# Editing an antibody against a DEAD/DEAH box helicase

The surface this antibody covers runs from a helical patch, across short strands, to a proline-bearing loop with arginines nearby. It belongs to a DEAD/DEAH box helicase from Actinomycetes, and the sequence may represent just one domain. Nothing here was made or tested: structures and outcomes alike are computed.

Target: MVLAAADPANAYGAALPWPEPPEGAGHKPGRKAGSLVVLVDGDLTLYMERGGKTLLAWPTDPEDPSLRAAAEALANAARAGALGTVTVERTNGVSALTSPLGRALESAGFNATPRGLRLRA

Starting antibody Fv: VH: QVQLQQSGPELVRPGVSVKISCKGSGYTFTKYEIHWVKQSHAKSLEWIGVFDPKEGDTNYNQKFKGRATMTVDKSSSTAYMELARLTSEDSAIYYCARVPPGLPYKKRDEYWGQGTSVTVSS VL: DIVLTQSPASLAVSLGQRATISCRASESIVRRGIEQLNWFQQKPGQPPKLLISAASTLQSGVPARFIGSGSGTDFSLNIHPVEEDDTAMYFCQQNYQYPLTFGGGTKLEIK

Predicted starting complex, target first:
């Protein structure tokens, strides 16, 4: 489920604390305008900053099914036109092109470009 | 027939810039990336960067960032690489290459220009 | 940056024999099950020419006596039988991540 970070249906940063940012991320999640969360079975799985360039991903295991489910949800939202064109450049502070989330995004239909992983509306 | 025709040799003094052209023909220019590669006198190859003409996306080797500038002119199917503040270490042959977009891929439909010799002497 | 280490730096092989060139990457260069290692041949006065992509995929017009193999971090190019026309520099290159990098090269000479 893809929600605005400030959406009342998102409990994180309101009724629930934000989880600790993934190690090396360099920024924190927040209920900011233009930011999104991806929840899998109610669990915070991804946080996307406004503009879609930088993501936080809490699952670190490349084989985690929630990582794949979250990547597919994000891709579906982008294809549906809800996000416009999305280019993910960094995940957890490192290049998206070689990260575990990056692999999940490629499987969900994002294409590698010199700038990052892109999916068009 | 795919061809990449590069501009001719350059002899320049230290501290100036050089701009090398790479004209593509025989294919749809915007469907492929253009890569730039330096080959020094010692035969070593260094990747300078990539330009994707479709979206204007670039990626530069950090060693050349701030000195190398890649541009294209879509109307003439020509790529350019400008290298600034030249020193004798920049004396080399510079190649452009047409490379399929994206990673990963099994086949590569890759073509190289003939090279442009740049000599920096005082 | 991914470092590619080629060996040997120079190789002299008799006509008709086997030449083996190795390339070791400083980390795994496999993406979605595809080895991101390419082999180039460069004859004097010419640009590099792509021989093999994805560790083992032969390019169009390249003789079948060029055989690429390996996975993960260890790769090789075998040329058998070696012919006069094979006198050249050979480079491996990775296209797994930016910056793209090349091996230091191997000079092949025919005795």
């Amino acid at each position: 489920m893809v929600l605005a970070a400030a959406d009342p249906a998102n409990a994180y940063g309101a009724a629930l604390p934000w989880p600790e940012p993934p190690e090396g991320a360099g920024h924190k999640p927040g209920r900011k305008a233009g930011s999104l969360v991806v929840l899998v079975d109610g669990d915070l799985t991804l946080y996307m900053e406004r503009g879609g360039k930088t993501l936080l991903a809490w699952p670190t295991d490349p084989e985690d099914p929630s990582l794949r489910a979250a990547a597919e949800a994000l891709a579906n939202a982008a294809r549906a036109g809800a996000l416009g064109t999305v280019t993910v450049e960094r995940t957890n502070g490192v290049s998206a092109l070689t990260s575990p989330l990056g692999r999940a995004l490629e499987s969900a239909g994002f294409n590698a470009t010199p700038r990052g992983l892109r999916l068009r509306a | 027939q795919v061809q990449l025709q590069q501009s001719g040799p350059e002899l320049v003094r230290p501290g100036v810039s050089v701009k090398i052209s790479c004209k593509g023909s025989g294919y749809t220019f915007t469907k492929y990336e253009i890569h730039w590669v330096k080959q020094s006198h010692a035969k070593s190859l260094e990747w300078i960067g990539v330009f994707d003409p479709k979206e204007g996306d670039t990626n530069y080797n950090q060693k050349f960032k701030g000195r190398a500038t890649m541009t294209v002119d879509k109307s003439s199917s020509t790529a350019y690489m400008e290298l600034a503040r030249l020193t004798s270490e920049d004396s080399a042959i510079y190649y452009c290459a047409r490379v399929p977009p994206g990673l990963p891929y099994k086949k590569r439909d890759e073509y190289w220009g003939q090279g442009t010799s740049v000599t920096v002497s005082s | 940056d991914i470092v590619l280490t080629q060996s040997p730096a120079s190789l002299a092989v008799s006509l008709g024999q086997r030449a083996t060139i190795s390339c070791r990457a400083s980390e795994s260069i496999v993406r979605r099950g595809i080895e991101q290692l390419n082999w180039f041949q460069q004859k004097p006065g010419q640009p590099p020419k792509l021989l093999i992509s994805a560790a083992s995929t032969l390019q169009s017009g390249v003789p079948a006596r060029f055989i690429g193999s390996g996975s993960g971090t260890d790769f090789s190019l075998n040329i058998h039988p070696v012919e006069e026309d094979d006198t050249a520099m050979y480079f491996c290159q990775q296209n797994y991540q930016y910056p793209l990098t090349f091996g230091g090269g191997t000079k092949l000479e025919i005795k």

Numbering is sequential along each chain, and antibody residues are marked heavy or light. At the start, heavy V50, D52, D57 and N59, all in CDR-H2, surround target P114. Heavy E55 and D57 pair with target arginines, light R31 and R32 pair with target E106, and light Y98 lies against target L97 and P114.

## Heavy V50M / light R31K

What follows from a longer hydrophobe in CDR-H2 and a different base in CDR-L1?

Prediction: The variant ranks far worse than the starting design, with no reliable binding pose. Heavy V50 rests on target P114, where methionine may be too long. Light R31 forms a salt bridge with target E106 and a hydrogen bond to the L97 backbone, which lysine may struggle to make together. Either edit could be responsible.

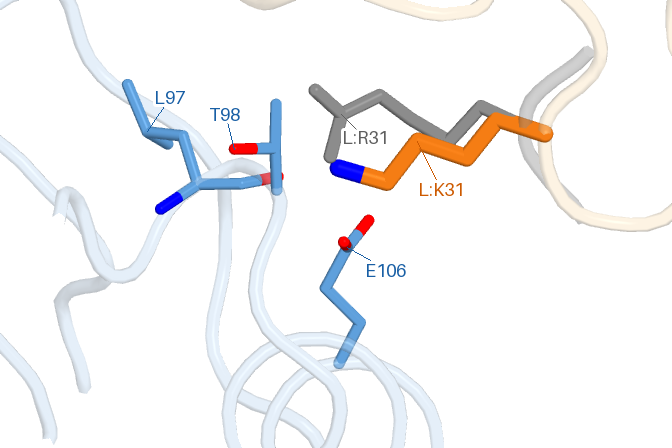
Light R31K near target L97, T98 and E106, overlaid on the earlier pose, with the old side chain gray, the new one orange and target residues blue. Only one of the repeated predictions is pictured each time, with dashes for its possible hydrogen bonds; the description keeps to bonds found in a majority of the models.

## Heavy E33D / heavy E55D

How does the design respond when two acids are shortened?

Prediction: It ranks far worse, and its placement becomes uncertain. Heavy E33, in CDR-H1, only grazes target P114, while heavy E55 pairs with target R120. Aspartate keeps the charge but may fall short of that arginine.

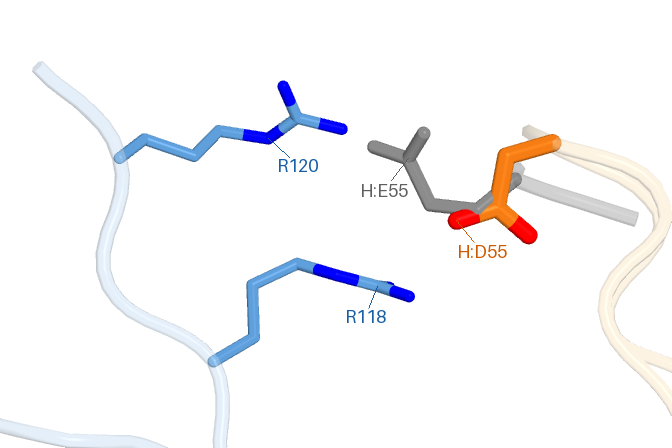
Heavy E55D near target R118 and R120, overlaid on the earlier pose.

## Heavy N59S / heavy G102K

What about a smaller polar residue in CDR-H2 and a lysine in CDR-H3?

Prediction: This pair ranks far worse and yields no trustworthy pose. Heavy N59 both lies against target P114 and hydrogen-bonds to its backbone, and serine may be too short for that. Lysine also brings a charge where heavy G102 brushes the nonpolar target A112.

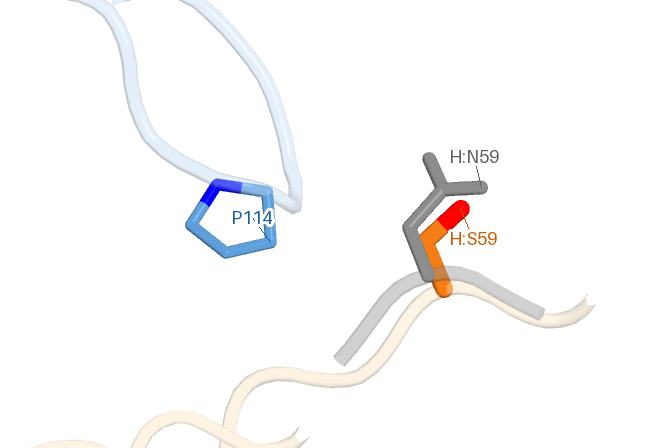
Heavy N59S beside target P114.

## Heavy D57E / light R31N

How do a longer acid and a neutral amide fare together?

Prediction: They rank far worse, leaving the binding mode unresolved. Heavy D57 fits against target P114 and R115 while pairing with R115 and R118, so an extra methylene could misplace its carboxylate. Asparagine cannot keep the salt bridge from light R31 to target E106.

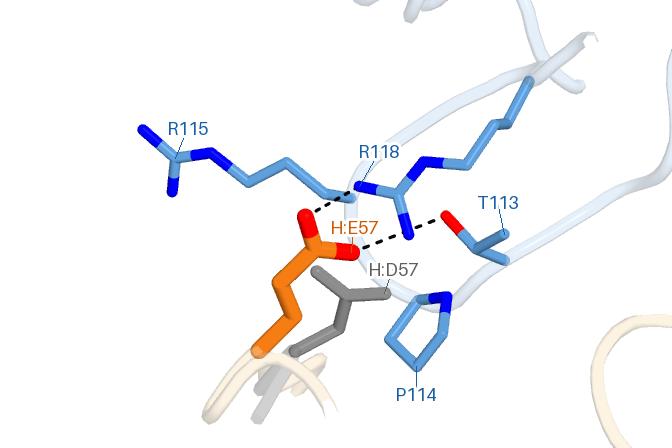
Heavy D57E with target T113, P114, R115 and R118.

## Heavy D57E / light Y98F

What if the same longer acid accompanies the loss of a hydroxyl in CDR-L3?

Prediction: Again the variant ranks far worse, without a dependable pose. Phenylalanine retains the ring that light Y98 sets against target L97 and P114. Heavy D57E, shared with the previous variant, is the likelier suspect, though it is never tried alone.

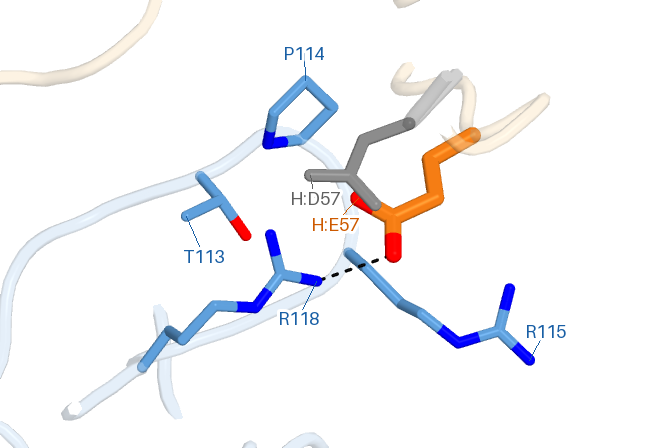
Heavy D57E near target T113, P114, R115 and R118.

## Heavy Y105P / light L100F

What do a proline in CDR-H3 and a phenylalanine in CDR-L3 do?

Prediction: The variant ranks better and becomes the best design so far. Neither position touches the target consistently, before or after, but heavy L103 now settles against target L97. The effect is presumably indirect, perhaps through loop shape or packing between the chains. Both edits carry forward.

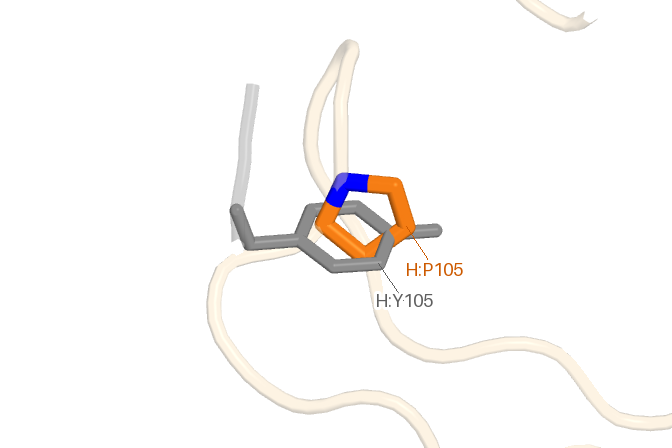
Heavy Y105P, with no target residue close enough to draw.

## Heavy D52E / heavy E55Y / heavy D57R

What happens when three acids in CDR-H2 change at once?

Prediction: The result ranks far worse than the best design so far, and no convincing pose emerges. Tyrosine gives up the salt bridge from heavy E55 to target R120, and arginine puts a like charge where heavy D57 pairs with target R118. Lengthening heavy D52 may also crowd target P114.

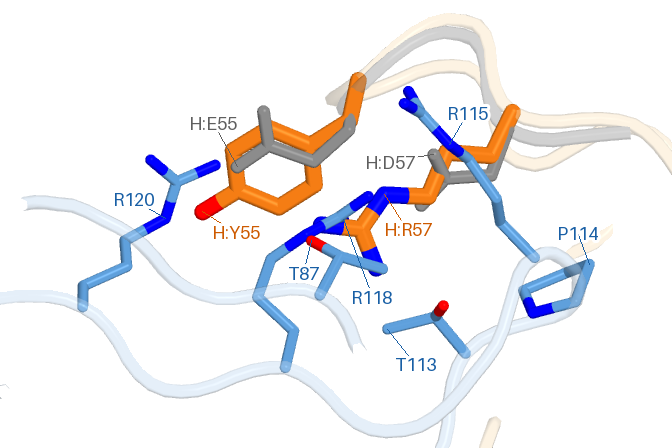
Heavy D57R and E55Y near target T87, T113, P114, R115, R118 and R120, overlaid on the earlier pose.

## Heavy E55W / heavy N59I

How does CDR-H2 fare with hydrophobes replacing two polar residues?

Prediction: The variant ranks far worse and cannot be placed reliably. Tryptophan has no charge to offer target R120, and isoleucine's side chain cannot hydrogen-bond to the target P114 backbone. Added nonpolar surface seems a poor substitute for these polar contacts.

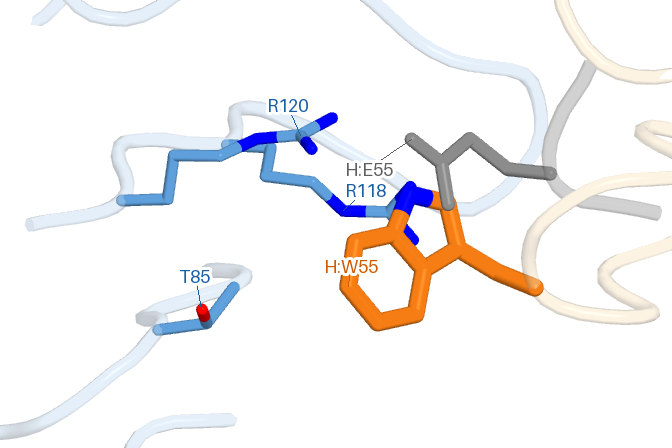
Heavy E55W with target T85, R118 and R120.

## Heavy L103T / light Y98S

What is the effect of small hydroxyl side chains in both CDR3 loops?

Prediction: This combination ranks far worse, with an uncertain pose. Heavy L103 and light Y98 both cover target L97, and the tyrosine also reaches P114. Shrinking both probably leaves that hydrophobic surface exposed.

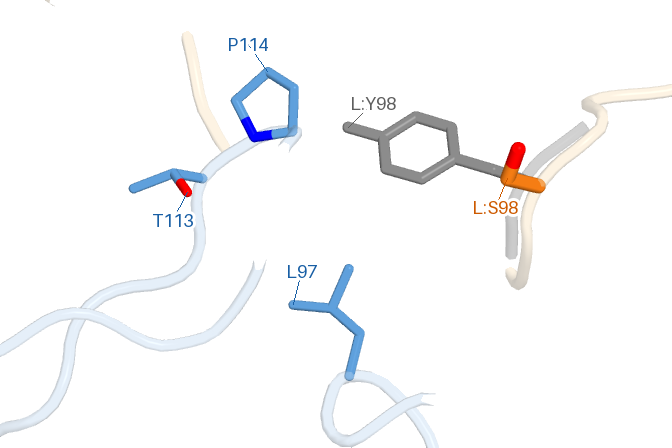
Light Y98S near target L97, T113 and P114, overlaid on the earlier pose.

## Light Y96M / light Y98R

What if flexible side chains replace two CDR-L3 tyrosines?

Prediction: The design ranks far worse and lacks a credible pose. Light Y96 only skims target T98, so the larger cost may be at light Y98, where a charge replaces a ring against nonpolar target L97 and P114.

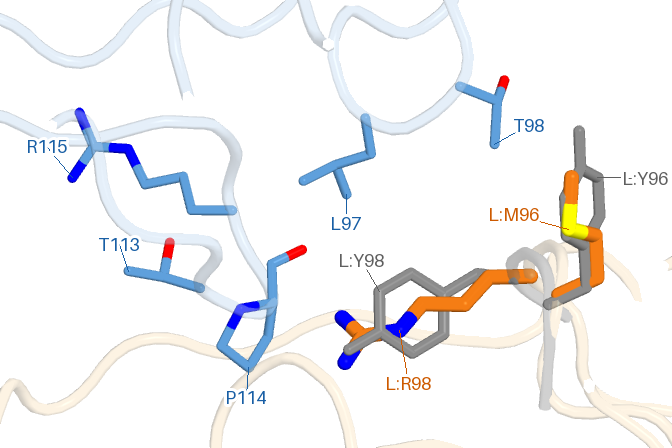
Light Y98R and Y96M near target L97, T98, T113, P114 and R115, overlaid on the earlier pose.

## Heavy D57W / light R31T

What comes of trading two charges for a large ring and a small polar group?

Prediction: The trade ranks far worse, and the pose is unresolved. It removes the salt bridges from heavy D57 to target R118 and from light R31 to target E106. Tryptophan may also be too bulky beside target P114 and R115.

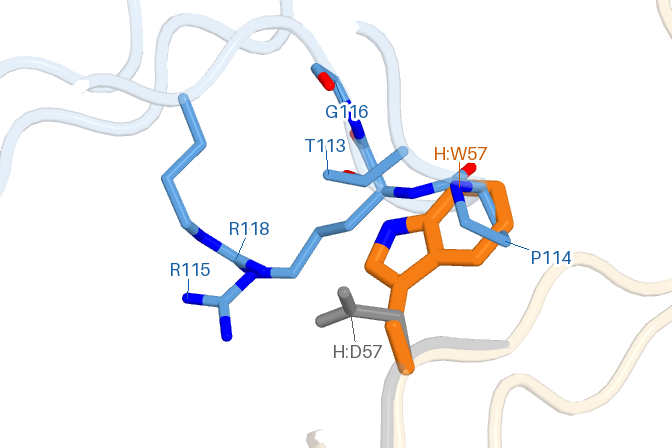
Heavy D57W near target T113, P114, R115, G116 and R118, overlaid on the earlier pose.

## Heavy E33W / heavy G102Y / light R31L

How do two aromatic rings and a leucine change the picture?

Prediction: The variant ranks better, and all three edits join the best design so far. Where glutamate hardly reached target P114, heavy W33 spreads over A112, T113 and P114. Heavy Y102 covers target L97 and A112, where glycine had no lasting contact. Light L31 gives up the salt bridge to target E106 and rests on T98.

Light R32 gains a hydrogen bond to the target L97 backbone, while heavy L103 and light Y98 slip off that residue. Broader nonpolar coverage plausibly explains the gain, though no edit is isolated. The charge of light R31 is evidently dispensable in this setting.

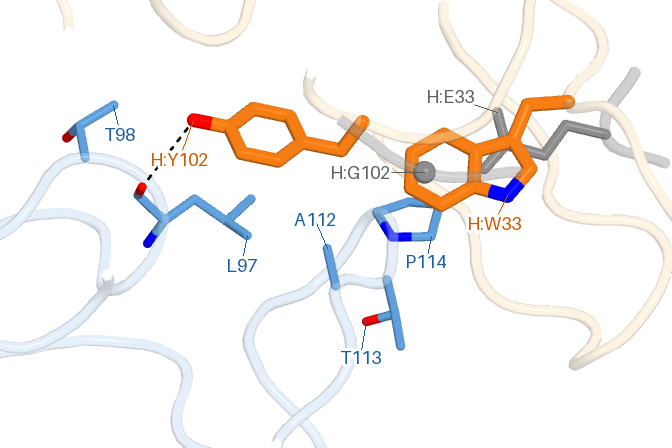
Heavy E33W and G102Y with target L97, T98, A112, T113 and P114.

## Heavy P105Y / light Q97E

What follows from restoring the CDR-H3 tyrosine and adding an acid to CDR-L3?

Prediction: The variant ranks about the same, and neither edit is kept. Heavy position 105 stays clear of the target, and light E97 loses the glutamine's faint touch on target T98. The proline now appears unnecessary, unless the two edits offset each other.

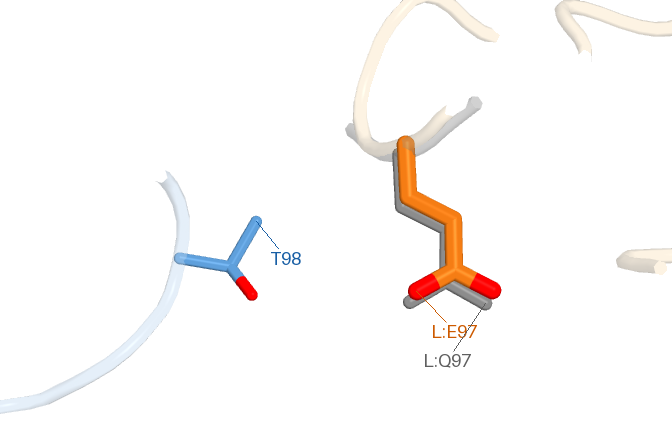
Light Q97E near target T98.

## Heavy V50L / heavy T58G

How does CDR-H2 take a larger hydrophobe and a glycine?

Prediction: The design ranks worse. Heavy L50 still meets target P114, and position 58 remains marginal, but their neighbours shift. Heavy D57 leaves target P114, heavy K65 approaches the like-charged target R115, and light R32 loses its backbone hydrogen bond. Heavy E55 gains contacts with target T113 and R118, apparently too little to compensate. Extra bulk or a looser backbone could be the cause.

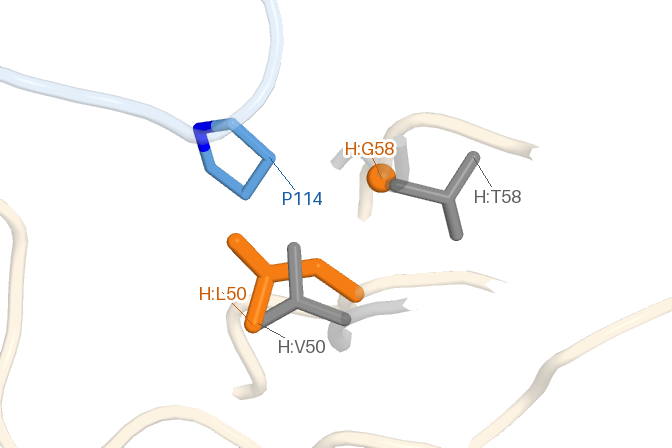
Heavy T58G and V50L near target P114.

## Heavy W33V / heavy Y102M

What happens when aliphatic side chains replace the two added rings?

Prediction: The pair ranks worse. Neither replacement holds a steady contact, so the rings' coverage of target L97 and A112 through P114 disappears. Heavy E55 gains a salt bridge to target R118 and light R32 a hydrogen bond to the target G102 backbone. Even so, hydrophobicity without a ring's size and shape seems insufficient.

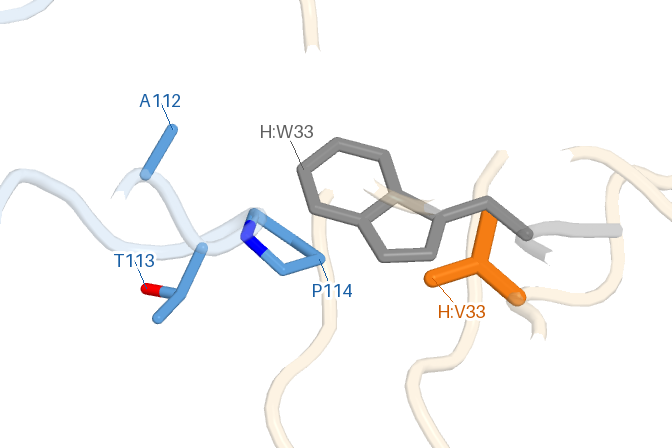
Heavy W33V near target A112, T113 and P114.

## Heavy L103S / heavy P105Y

What if the restored tyrosine comes with a serine in CDR-H3?

Prediction: This variant ranks better, and both edits are kept. Heavy L103 by now only brushes target E106, and neither new residue contacts the target steadily. Light R32 loses its hydrogen bond to target L97, so the contacts do not explain the gain. Since P105Y brought no gain with light Q97E, serine may be the contributor, perhaps by replacing an underused hydrophobe near an acid.

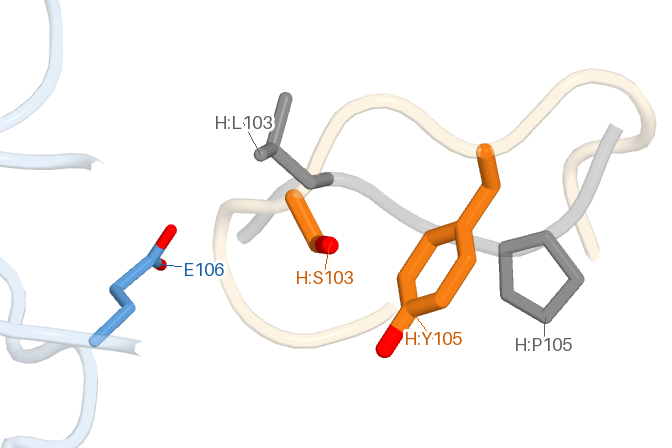
Heavy L103S and P105Y near target E106.

## What this target wants

The overall best design carries heavy E33W/G102Y/L103S and light R31L/L100F. It ranks far better than the start, and its predicted interface is confident.

Final sequence: VH: QVQLQQSGPELVRPGVSVKISCKGSGYTFTKYWIHWVKQSHAKSLEWIGVFDPKEGDTNYNQKFKGRATMTVDKSSSTAYMELARLTSEDSAIYYCARVPPYSPYKKRDEYWGQGTSVTVSS VL: DIVLTQSPASLAVSLGQRATISCRASESIVLRGIEQLNWFQQKPGQPPKLLISAASTLQSGVPARFIGSGSGTDFSLNIHPVEEDDTAMYFCQQNYQYPFTFGGGTKLEIK

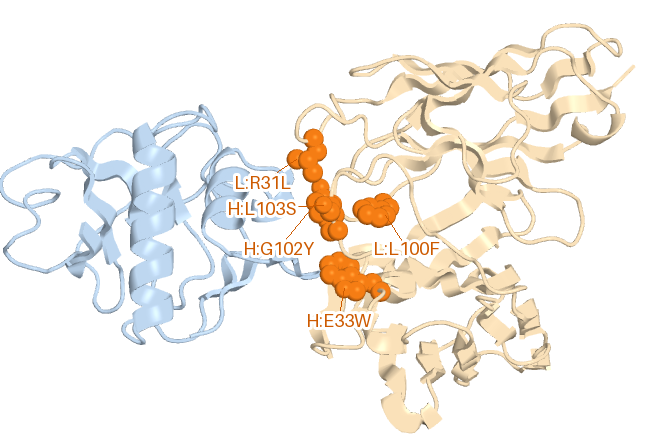
The final complex, with the target pale blue, the binder pale orange and side chains that differ from the start as orange spheres.

The predictions favor aromatic cover over the target's nonpolar patch: heavy W33 on A112 through P114, heavy Y102 on L97, and light Y98 on L97 and P114. Light L31 and Y96 cover target T98. Around target P114, they favor compact heavy V50, D52 and D57, with the amide of heavy N59 bonding to the backbone.

Complementary charges complete the modelled interface. Heavy E55 pairs with target R120, heavy D57 with R118, and light R32 with E106 while lying against R103. Off the interface, heavy position 103 accepts a small polar residue once the added rings are present.

The edits to avoid, by these predictions, are resizing or replacing the CDR-H2 acids, enlarging heavy V50, and removing heavy N59, light Y98 or the added rings. Every variant combines edits, so these preferences remain inferences about individual positions.